Mutating a nanobody against Sphingomonas CheY

This site on CheY, a chemotaxis protein from Sphingomonas, poses a mixed chemical problem: nonpolar side chains lie exposed on its helices, with acidic and basic residues close by. A binder has to fit that surface while compensating for the water it strips from any charge it covers.

Target sequence: MAKRVLVVEDNELNLKLFCDLLRAHGMTAEPVRDGREAVARARAFGPDLIVMDIQMPHVTGYELILELMVDEQLRDIPVMAVTAYAGRDDEERIRAAGARSYVSKPISLARFMDAVNALL

Starting nanobody: QVQLQESGGGLVQAGGSLRLSCAASGNIGIILFMGWYRQAPGKERELVAGISYIGVTKYADSVKGRFTISRDNAKNTVYLQMNSLKPEDTAVYYCAVISRLRDPSGRPPRYWGQGTQVTVSS

In silico complex, binder last:
């Protein structure tokens, strides 16, 4: 069965890029532009993986990871973070926030897909 | 492997305060998420407050502004400061380790304390 990926990203160009890439690799991608909708959309969609931009207006990816983790339906879904931050301290902070892995911006398409496939 | 030791419950008059604490021990590693749940008689266990390793918090709507969750990562201890207590806050309060950094893929196991009674008299 095709893997199902929820993509939470407020930048419309990045959102389209990530979804198109996932679909080109045989996955079902569900776009979420407004992070405030992410938990409800995850419940409805039933993803195998959540790709999440950490830096978003209105709600951070860190807040959303906590919301997912306390949700009995959603807590077993891995989160891959997408972030503008690339330092060693940032990686440790992202993992300590509960992300299973991360990809830094600017996005390497190969690294993006490698990270996705490692979680699926 | 993870043991949770709760303290701070008791009887208090409405409007009063209590501070709960819970220390996690055993083969712990980094605890990503800790929290407090409660269960009143005849009700389901519900999340009261959660906190991430990096200090992000979440509260039930019924306790926002009155309860404050905090943690000491060096001691693997989570606290719940409960102010302006109401009779509706009467419940058994359970400490939880919601997930750890080294949990395997899939459903992370959740660990519970034995619970501490909080009773708020009118």
């Amino acid at each position: 069965m095709a893997k199902r990926v929820l993509v939470v990203e407020d930048n419309e160009l990045n959102l389209k890029l990530f979804c198109d890439l996932l679909r080109a690799h045989g996955m079902t991608a569900e776009p979420v532009r407004d992070g405030r909708e992410a938990v409800a959309r995850a419940r409805a969609f039933g993803p195998d993986l959540i790709v999440m931009d950490i830096q978003m207006p209105h709600v951070t990816g860190y807040e959303l990871i906590l919301e997912l983790m306390v949700d009995e339906q959603l807590r077993d879904i891995p989160v891959m973070a997408v972030t503008a931050y690339a330092g060693r301290d940032d990686e440790e902070r992202i993992r300590a926030a509960g992300a299973r892995s991360y990809v830094s911006k600017p996005i390497s398409l190969a690294r993006f897909m490698d990270a996705v496939n490692a979680l699926l | 492997q993870v043991q949770l030791q709760e303290s701070g419950g008791g009887l208090v008059q409405a409007g009063g305060s209590l501070r709960l604490s819970c220390a996690a021990s055993g083969n712990i590693g980094i605890i990503l998420f800790m929290g407090w749940y409660r269960q009143a008689p005849g009700k389901e266990r519900e999340l009261v407050a959660g906190i991430s390793y990096i200090g992000v918090t979440k509260y039930a709507d019924s306790v926002k502004g009155r309860f404050t969750i905090s943690r000491d990562n060096a001691k693997n201890t989570v606290y719940l400061q409960m102010n302006s207590l109401k009779p509706e806050d009467t419940a058994v309060y359970y400490c939880a380790v919601i997930s750890r950094l080294r949990d395997p893929s899939g459903r992370p196991p959740r660990y519970w304390g034995q619970g501490t009674q909080v009773t708020v008299s009118s």

Residues are numbered sequentially along each chain, without an antibody scheme. Every structure here, and every gain, loss or tie, is a computational estimate rather than a measurement.

In the starting model, the nanobody's CDR1 and CDR2 loops cover target residues from Tyr62 to Val70 and from Arg93 to Gly98, while CDR3 reaches the target loop bearing Glu72, Arg75 and Asp76. Each design is made from the best so far, the incumbent, and compared with it. All mutations are in the binder.

The first design is Leu32Pro, and its predicted interface is far worse than the incumbent's. Leu32, in CDR1, rests against target Ala96 and Gly98, whereas the proline variant cannot be placed reliably on the target. Proline shortens the side chain and restricts the backbone, and either effect could unsettle this loop.

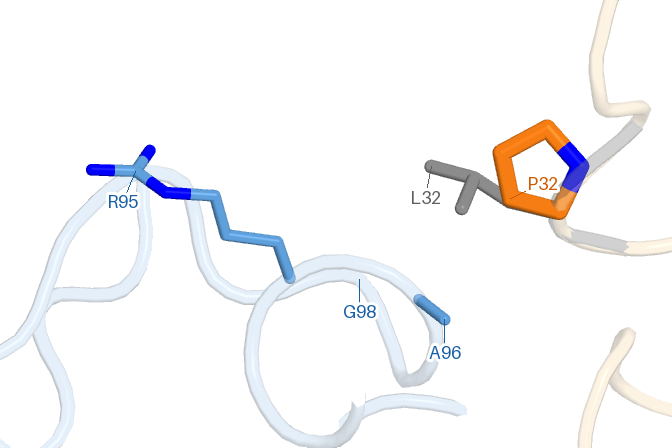
Leu32Pro is overlaid on the incumbent's pose, with the old side chain gray, the new one orange, and target Arg95, Ala96 and Gly98 blue. Only one of the repeated predictions is pictured each time, with dashes for its possible hydrogen bonds; the text follows the consensus of the predictions, so the two can differ.

Set against the incumbent, Leu32Pro+Arg102Leu+Pro104Ser ranks far lower for predicted binding. Neither of the two CDR3 residues had a lasting target contact, and again no dependable binding arrangement emerges. The added mutations do not rescue the proline at 32, but their own effects remain hidden.

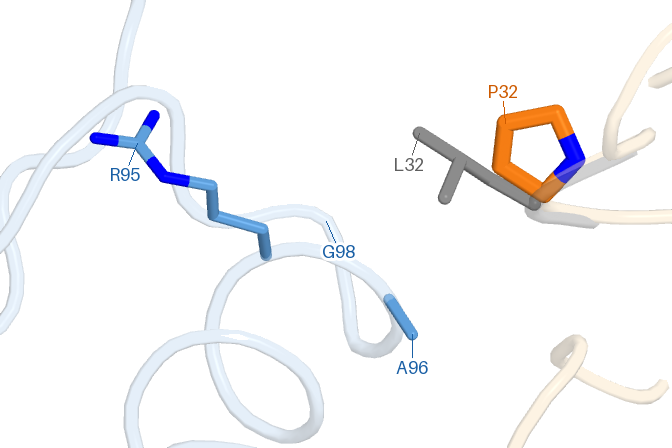
Leu32Pro from this combination is overlaid on the incumbent's pose beside target Arg95, Ala96 and Gly98.

With Leu32Phe+Phe33Leu+Ser99Asn, modelling suggests that the binder loses much of its affinity. Phe33, in CDR1, had spanned target Ile65, Leu66, Met69 and Gly98, and Ser99, in CDR3, had touched Met69. The variant's position is uncertain. Moving the aromatic ring from 33 to 32 may spoil the fit despite preserving nonpolar character, although no single mutation can be blamed.

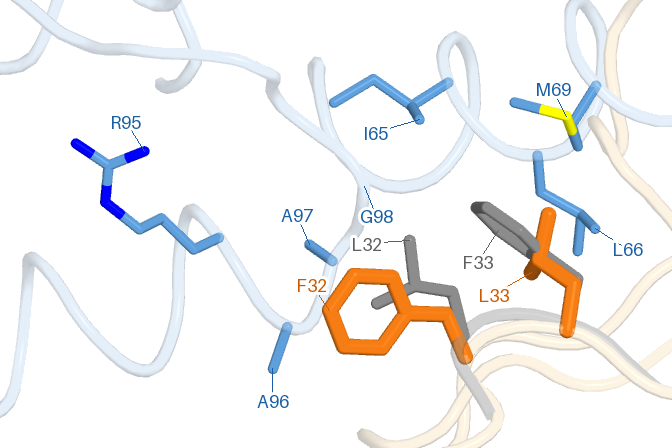
Leu32Phe and Phe33Leu are superimposed on the incumbent's pose near target Leu66, Met69, Ala96 and Gly98.

For Thr57Asn+Lys58Tyr+Ile98Phe, computed affinity declines steeply. In CDR2, Thr57 only grazed target Leu66, but Lys58 lay along Leu66 and Val70 and formed a salt bridge with Glu67. Binder Ile98, in CDR3, leaned on target Met69. Tyrosine cannot supply lysine's charge and phenylalanine may crowd the methionine, but without a trustworthy model of the complex both explanations are tentative.

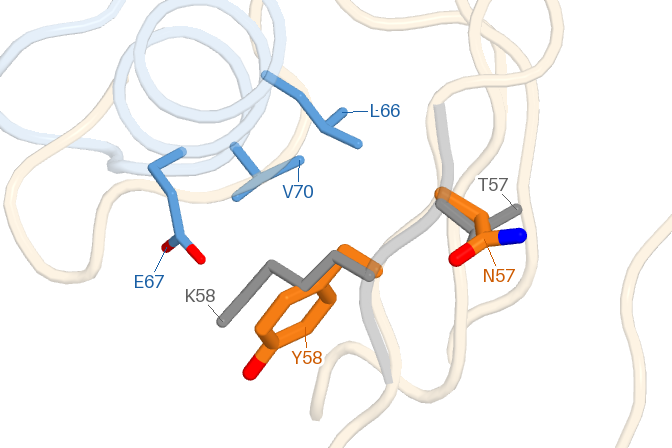
Lys58Tyr and Thr57Asn are overlaid on the incumbent's pose beside target Leu66, Glu67 and Val70.

Should Ile54Met be adopted, the target is expected to be held more weakly. Ile54, in CDR2, nestles among target Tyr62, Arg93, Ala96 and Ala97, and methionine keeps only the Arg93 contact. The two side chains are similar in size and both nonpolar, so the difference probably lies in shape: isoleucine branches next to the backbone, while methionine is long and flexible.

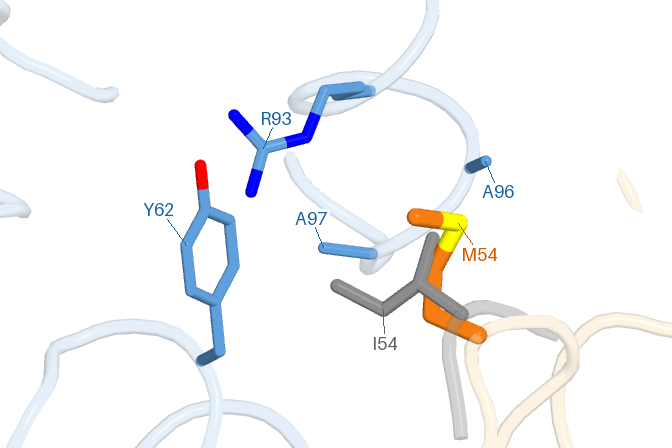
Ile54Met is shown with target Tyr62, Arg93, Ala96 and Ala97.

The Leu32Glu+Phe33Arg+Ser105Tyr design is one to drop, with far weaker predicted binding. It finds no reliable placement. Two CDR1 side chains that covered a largely nonpolar surface become charged, which plausibly makes them costly to bury. Ser105, in CDR3, had only brushed target Arg100, and the tyrosine's contribution cannot be separated.

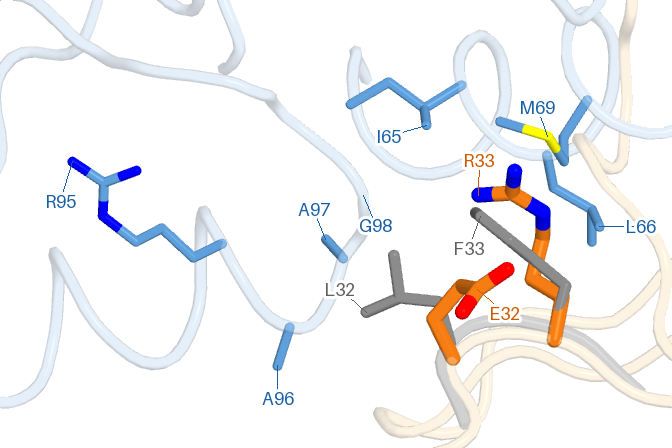
Phe33Arg and Leu32Glu are superimposed on the incumbent's pose near target Leu66, Met69, Ala96 and Gly98.

For Ile54Tyr, the modelled interface is far worse than that of the incumbent. Of isoleucine's four target partners, tyrosine retains just Arg93. The disturbance also spreads: binder Phe33 gains target Val70 but loses Met69 and Gly98, and binder Lys58 leaves target Leu66. The ring seems too large for this spot and may shift the neighbouring interface.

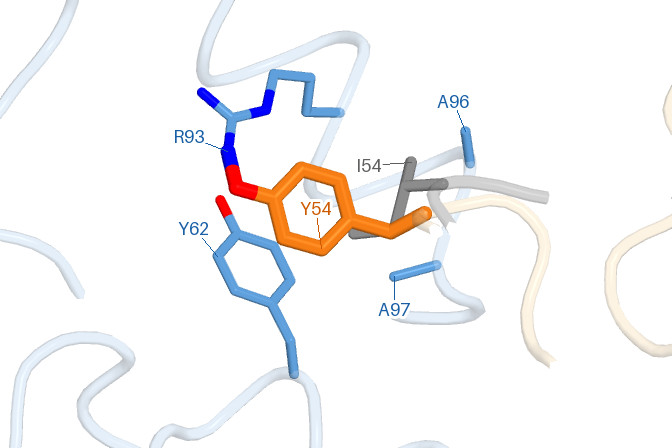
Ile54Tyr is shown among target Tyr62, Arg93, Ala96 and Ala97.

Benchmarked against the incumbent, Ile98Met ranks far lower in computed binding. Ile98 had contacted target Met69 and made a backbone hydrogen bond to target Arg75. The variant yields no credible complex, so contacts cannot explain the size of the loss. A branched side chain may help hold this part of CDR3 in shape.

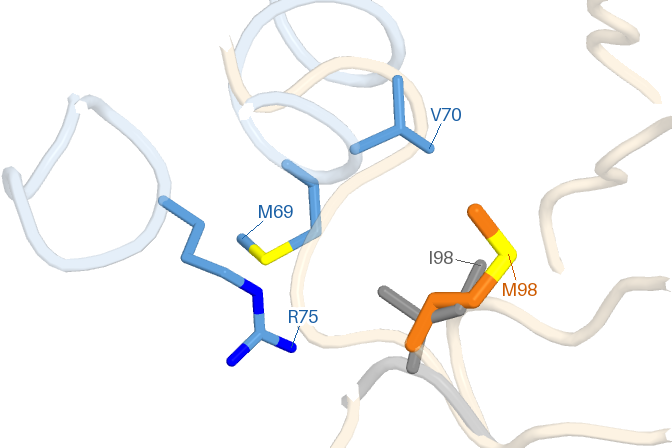
Ile98Met is overlaid on the incumbent's pose beside target Met69, Val70 and Arg75.

Upon Arg110Asp, modelling suggests that the binder gains substantially in affinity. Arg110, in CDR3, formed a salt bridge with target Glu72 but also lay against the positive Arg75. Aspartate reverses both relationships, pairing with Arg75 while sitting near the negative Glu72. Since each version has one attraction and one repulsion, Arg75 appears to be the more important charge to complement here.

Elsewhere, binder Leu32 gains target Met69, binder Phe33 trades target Gly98 for Val70, and binder Ile98 loses its backbone hydrogen bond. These shifts may also contribute. Arg110Asp is carried forward as the new incumbent.

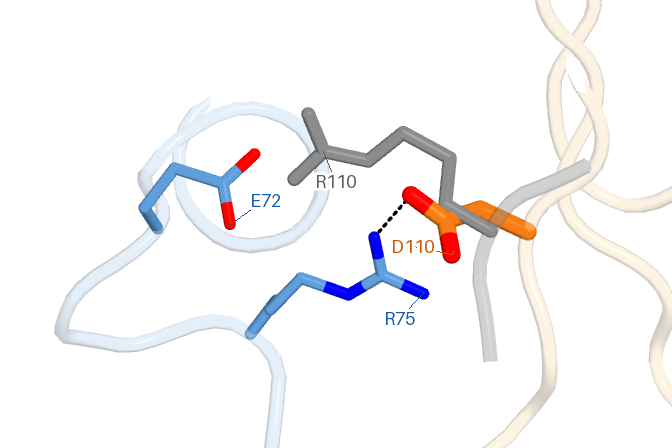
Arg110Asp is shown with target Glu72 and Arg75.

For Phe33Gln, predicted affinity falls sharply. In the incumbent, the ring lies on target Leu66 and Val70. Glutamine touches Leu66 and Met69 and hydrogen-bonds to the backbone of target Ala97, while binder Lys58 loses its salt bridge to target Glu67. A new hydrogen bond largely replaces one made with water, and here it apparently cannot repay the loss of the ring and the ion pair.

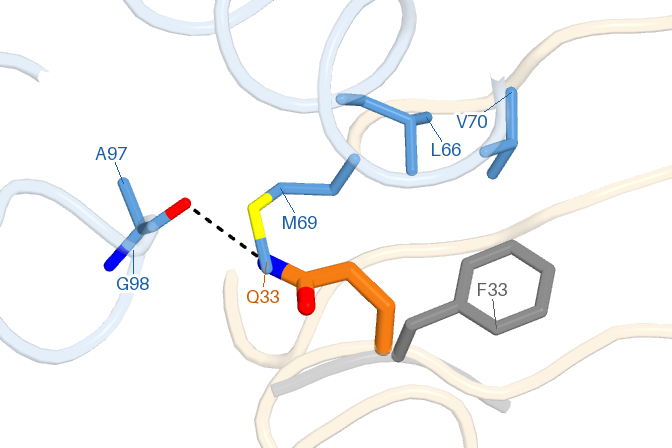
Phe33Gln is shown with target Leu66, Met69, Val70, Ala97 and Gly98.

If Phe33Arg+Ser52Asp+Arg107Trp is adopted, the predicted hold on the target becomes far weaker. Binder Arg107, in CDR3, had formed a salt bridge with target Asp76, which tryptophan cannot make, and Ser52, in CDR2, had no regular partner. The new complex is too uncertain to inspect. Charge at position 33 is a reasonable suspect, given the glutamine result, but the three effects are entangled.

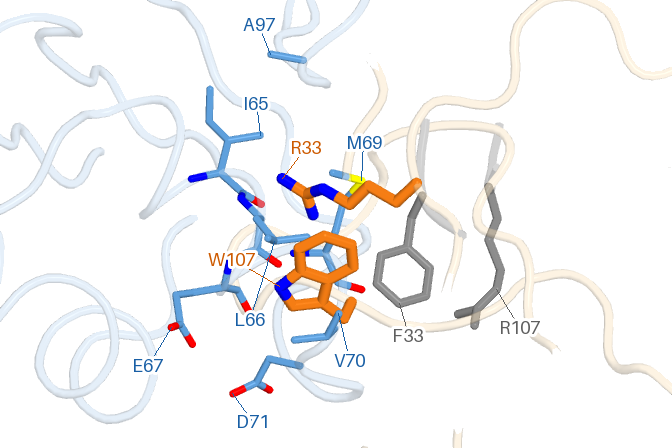
Phe33Arg and Arg107Trp are overlaid on the incumbent's pose, with target residues including Leu66, Met69, Val70 and Asp71.

The Arg102Leu+Pro108Arg+Pro109Leu design is a keeper, predicted to bind better. All three mutations lie in CDR3. Leu102 preserves the contact with target Arg100 without placing a second positive charge against it, and binder Gly106 gains a backbone hydrogen bond to that same residue. Pro108's backbone hydrogen bond to target Arg75 gives way to one from Arg108 to the backbone of target Gly98, although this arginine itself comes near Arg100. Pro109 had skimmed target Arg75, and Leu109 has no persistent contact.

Removing two prolines may let the loop settle differently, and binder Asp110 is no longer close to target Glu72. The credit belongs to the set, and all three mutations join Arg110Asp in the incumbent.

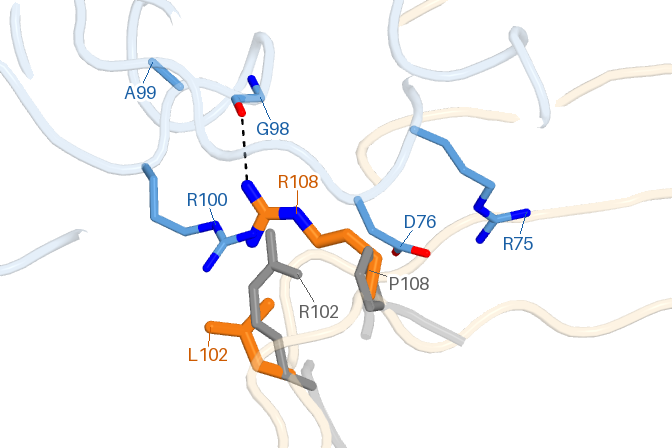
Pro108Arg and Arg102Leu are shown with target Arg75, Asp76, Gly98, Ala99 and Arg100.

With Ile30Thr+Ile54Tyr+Leu102Pro, the computed interface is far poorer than the incumbent's. Position 30, in CDR1, has no stable contact before or after. Tyr54 keeps target Arg93 and Ala96 but loses Tyr62 and Ala97. Pro102 leaves target Arg100, and the bond from binder Gly106 disappears too, though binder Arg108 gains contacts with target Met69 and Arg75. Tyrosine at 54 was damaging alone, so it probably contributes, and the proline may add to the loss.

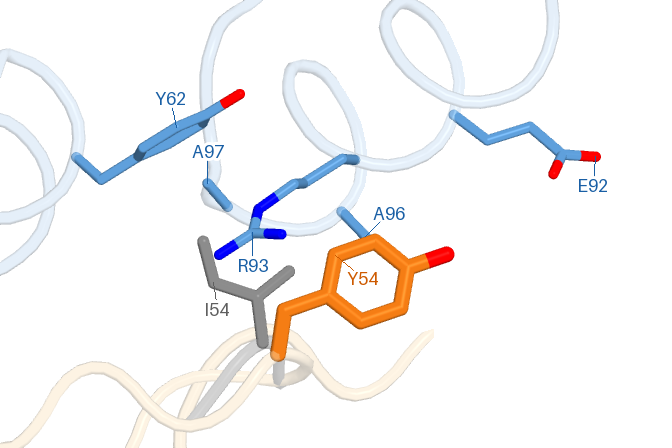
Ile54Tyr from this combination is shown with target Tyr62, Glu92, Arg93, Ala96 and Ala97.

Compared with the incumbent, Leu32Tyr+Tyr53Leu+Leu102Ile ranks lower for predicted binding. Tyr32 keeps target Met69, Ala96 and Gly98 and adds a hydrogen bond to the backbone of Arg95. Binder Leu53, in CDR2, still meets target Ala96, and Ile102 still meets target Arg100. The loss of binder Gly106's hydrogen bond may matter, but otherwise the contacts offer little explanation.

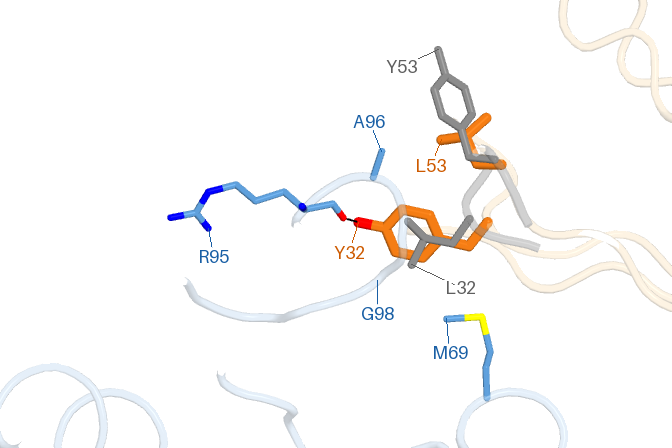
Leu32Tyr and Tyr53Leu are shown with target Met69, Arg95, Ala96 and Gly98.

With Ile54Val, modelling suggests that the binder retains about the same affinity. Valine loses target Ala96 but keeps Tyr62, Arg93 and Ala97. It shares isoleucine's branch next to the backbone, which methionine and tyrosine lack, supporting the inference that compact shape matters here. The incumbent stays, with Ile54.

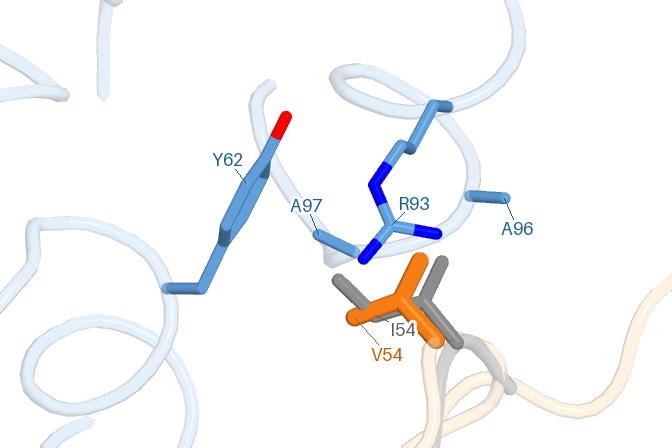
Ile54Val is shown beside target Tyr62, Arg93, Ala96 and Ala97.

The best design overall is Arg102Leu+Pro108Arg+Pro109Leu+Arg110Asp. It is predicted to bind far better than the starting nanobody, and its interface is modelled with confidence.

Final sequence: QVQLQESGGGLVQAGGSLRLSCAASGNIGIILFMGWYRQAPGKERELVAGISYIGVTKYADSVKGRFTISRDNAKNTVYLQMNSLKPEDTAVYYCAVISRLLDPSGRRLDYWGQGTQVTVSS

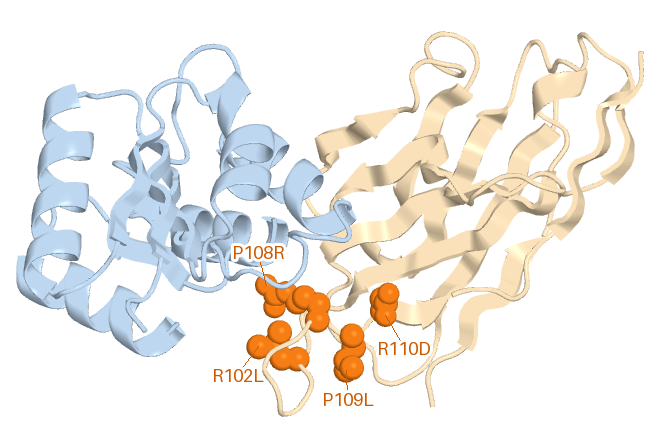
The final complex is shown with the target pale blue, the binder pale orange, and the side chains that differ from the start as orange spheres.

The predictions favor a binder that covers the target's helices with closely fitting nonpolar side chains. That means leucine at 32 against target Met69, Ala96 and Gly98, phenylalanine at 33 over Leu66, Met69 and Val70, and isoleucine at 98 against Met69. Position 54 does best with isoleucine or valine beside target Tyr62, Arg93 and Ala97.

Around that patch, they favor complementary charges: binder Asp110 with target Arg75, which has the most direct support, and binder Lys58 and Arg107 with target Glu67 and Asp76, respectively. They also favor Leu102, Arg108 and Leu109 as a set, giving CDR3 a neutral contact with target Arg100 and hydrogen bonds to Gly98 and Arg100. They argue against proline at 32, polar or charged replacements at 33, long or bulky side chains at 54, methionine at 98, and a positive charge at 110.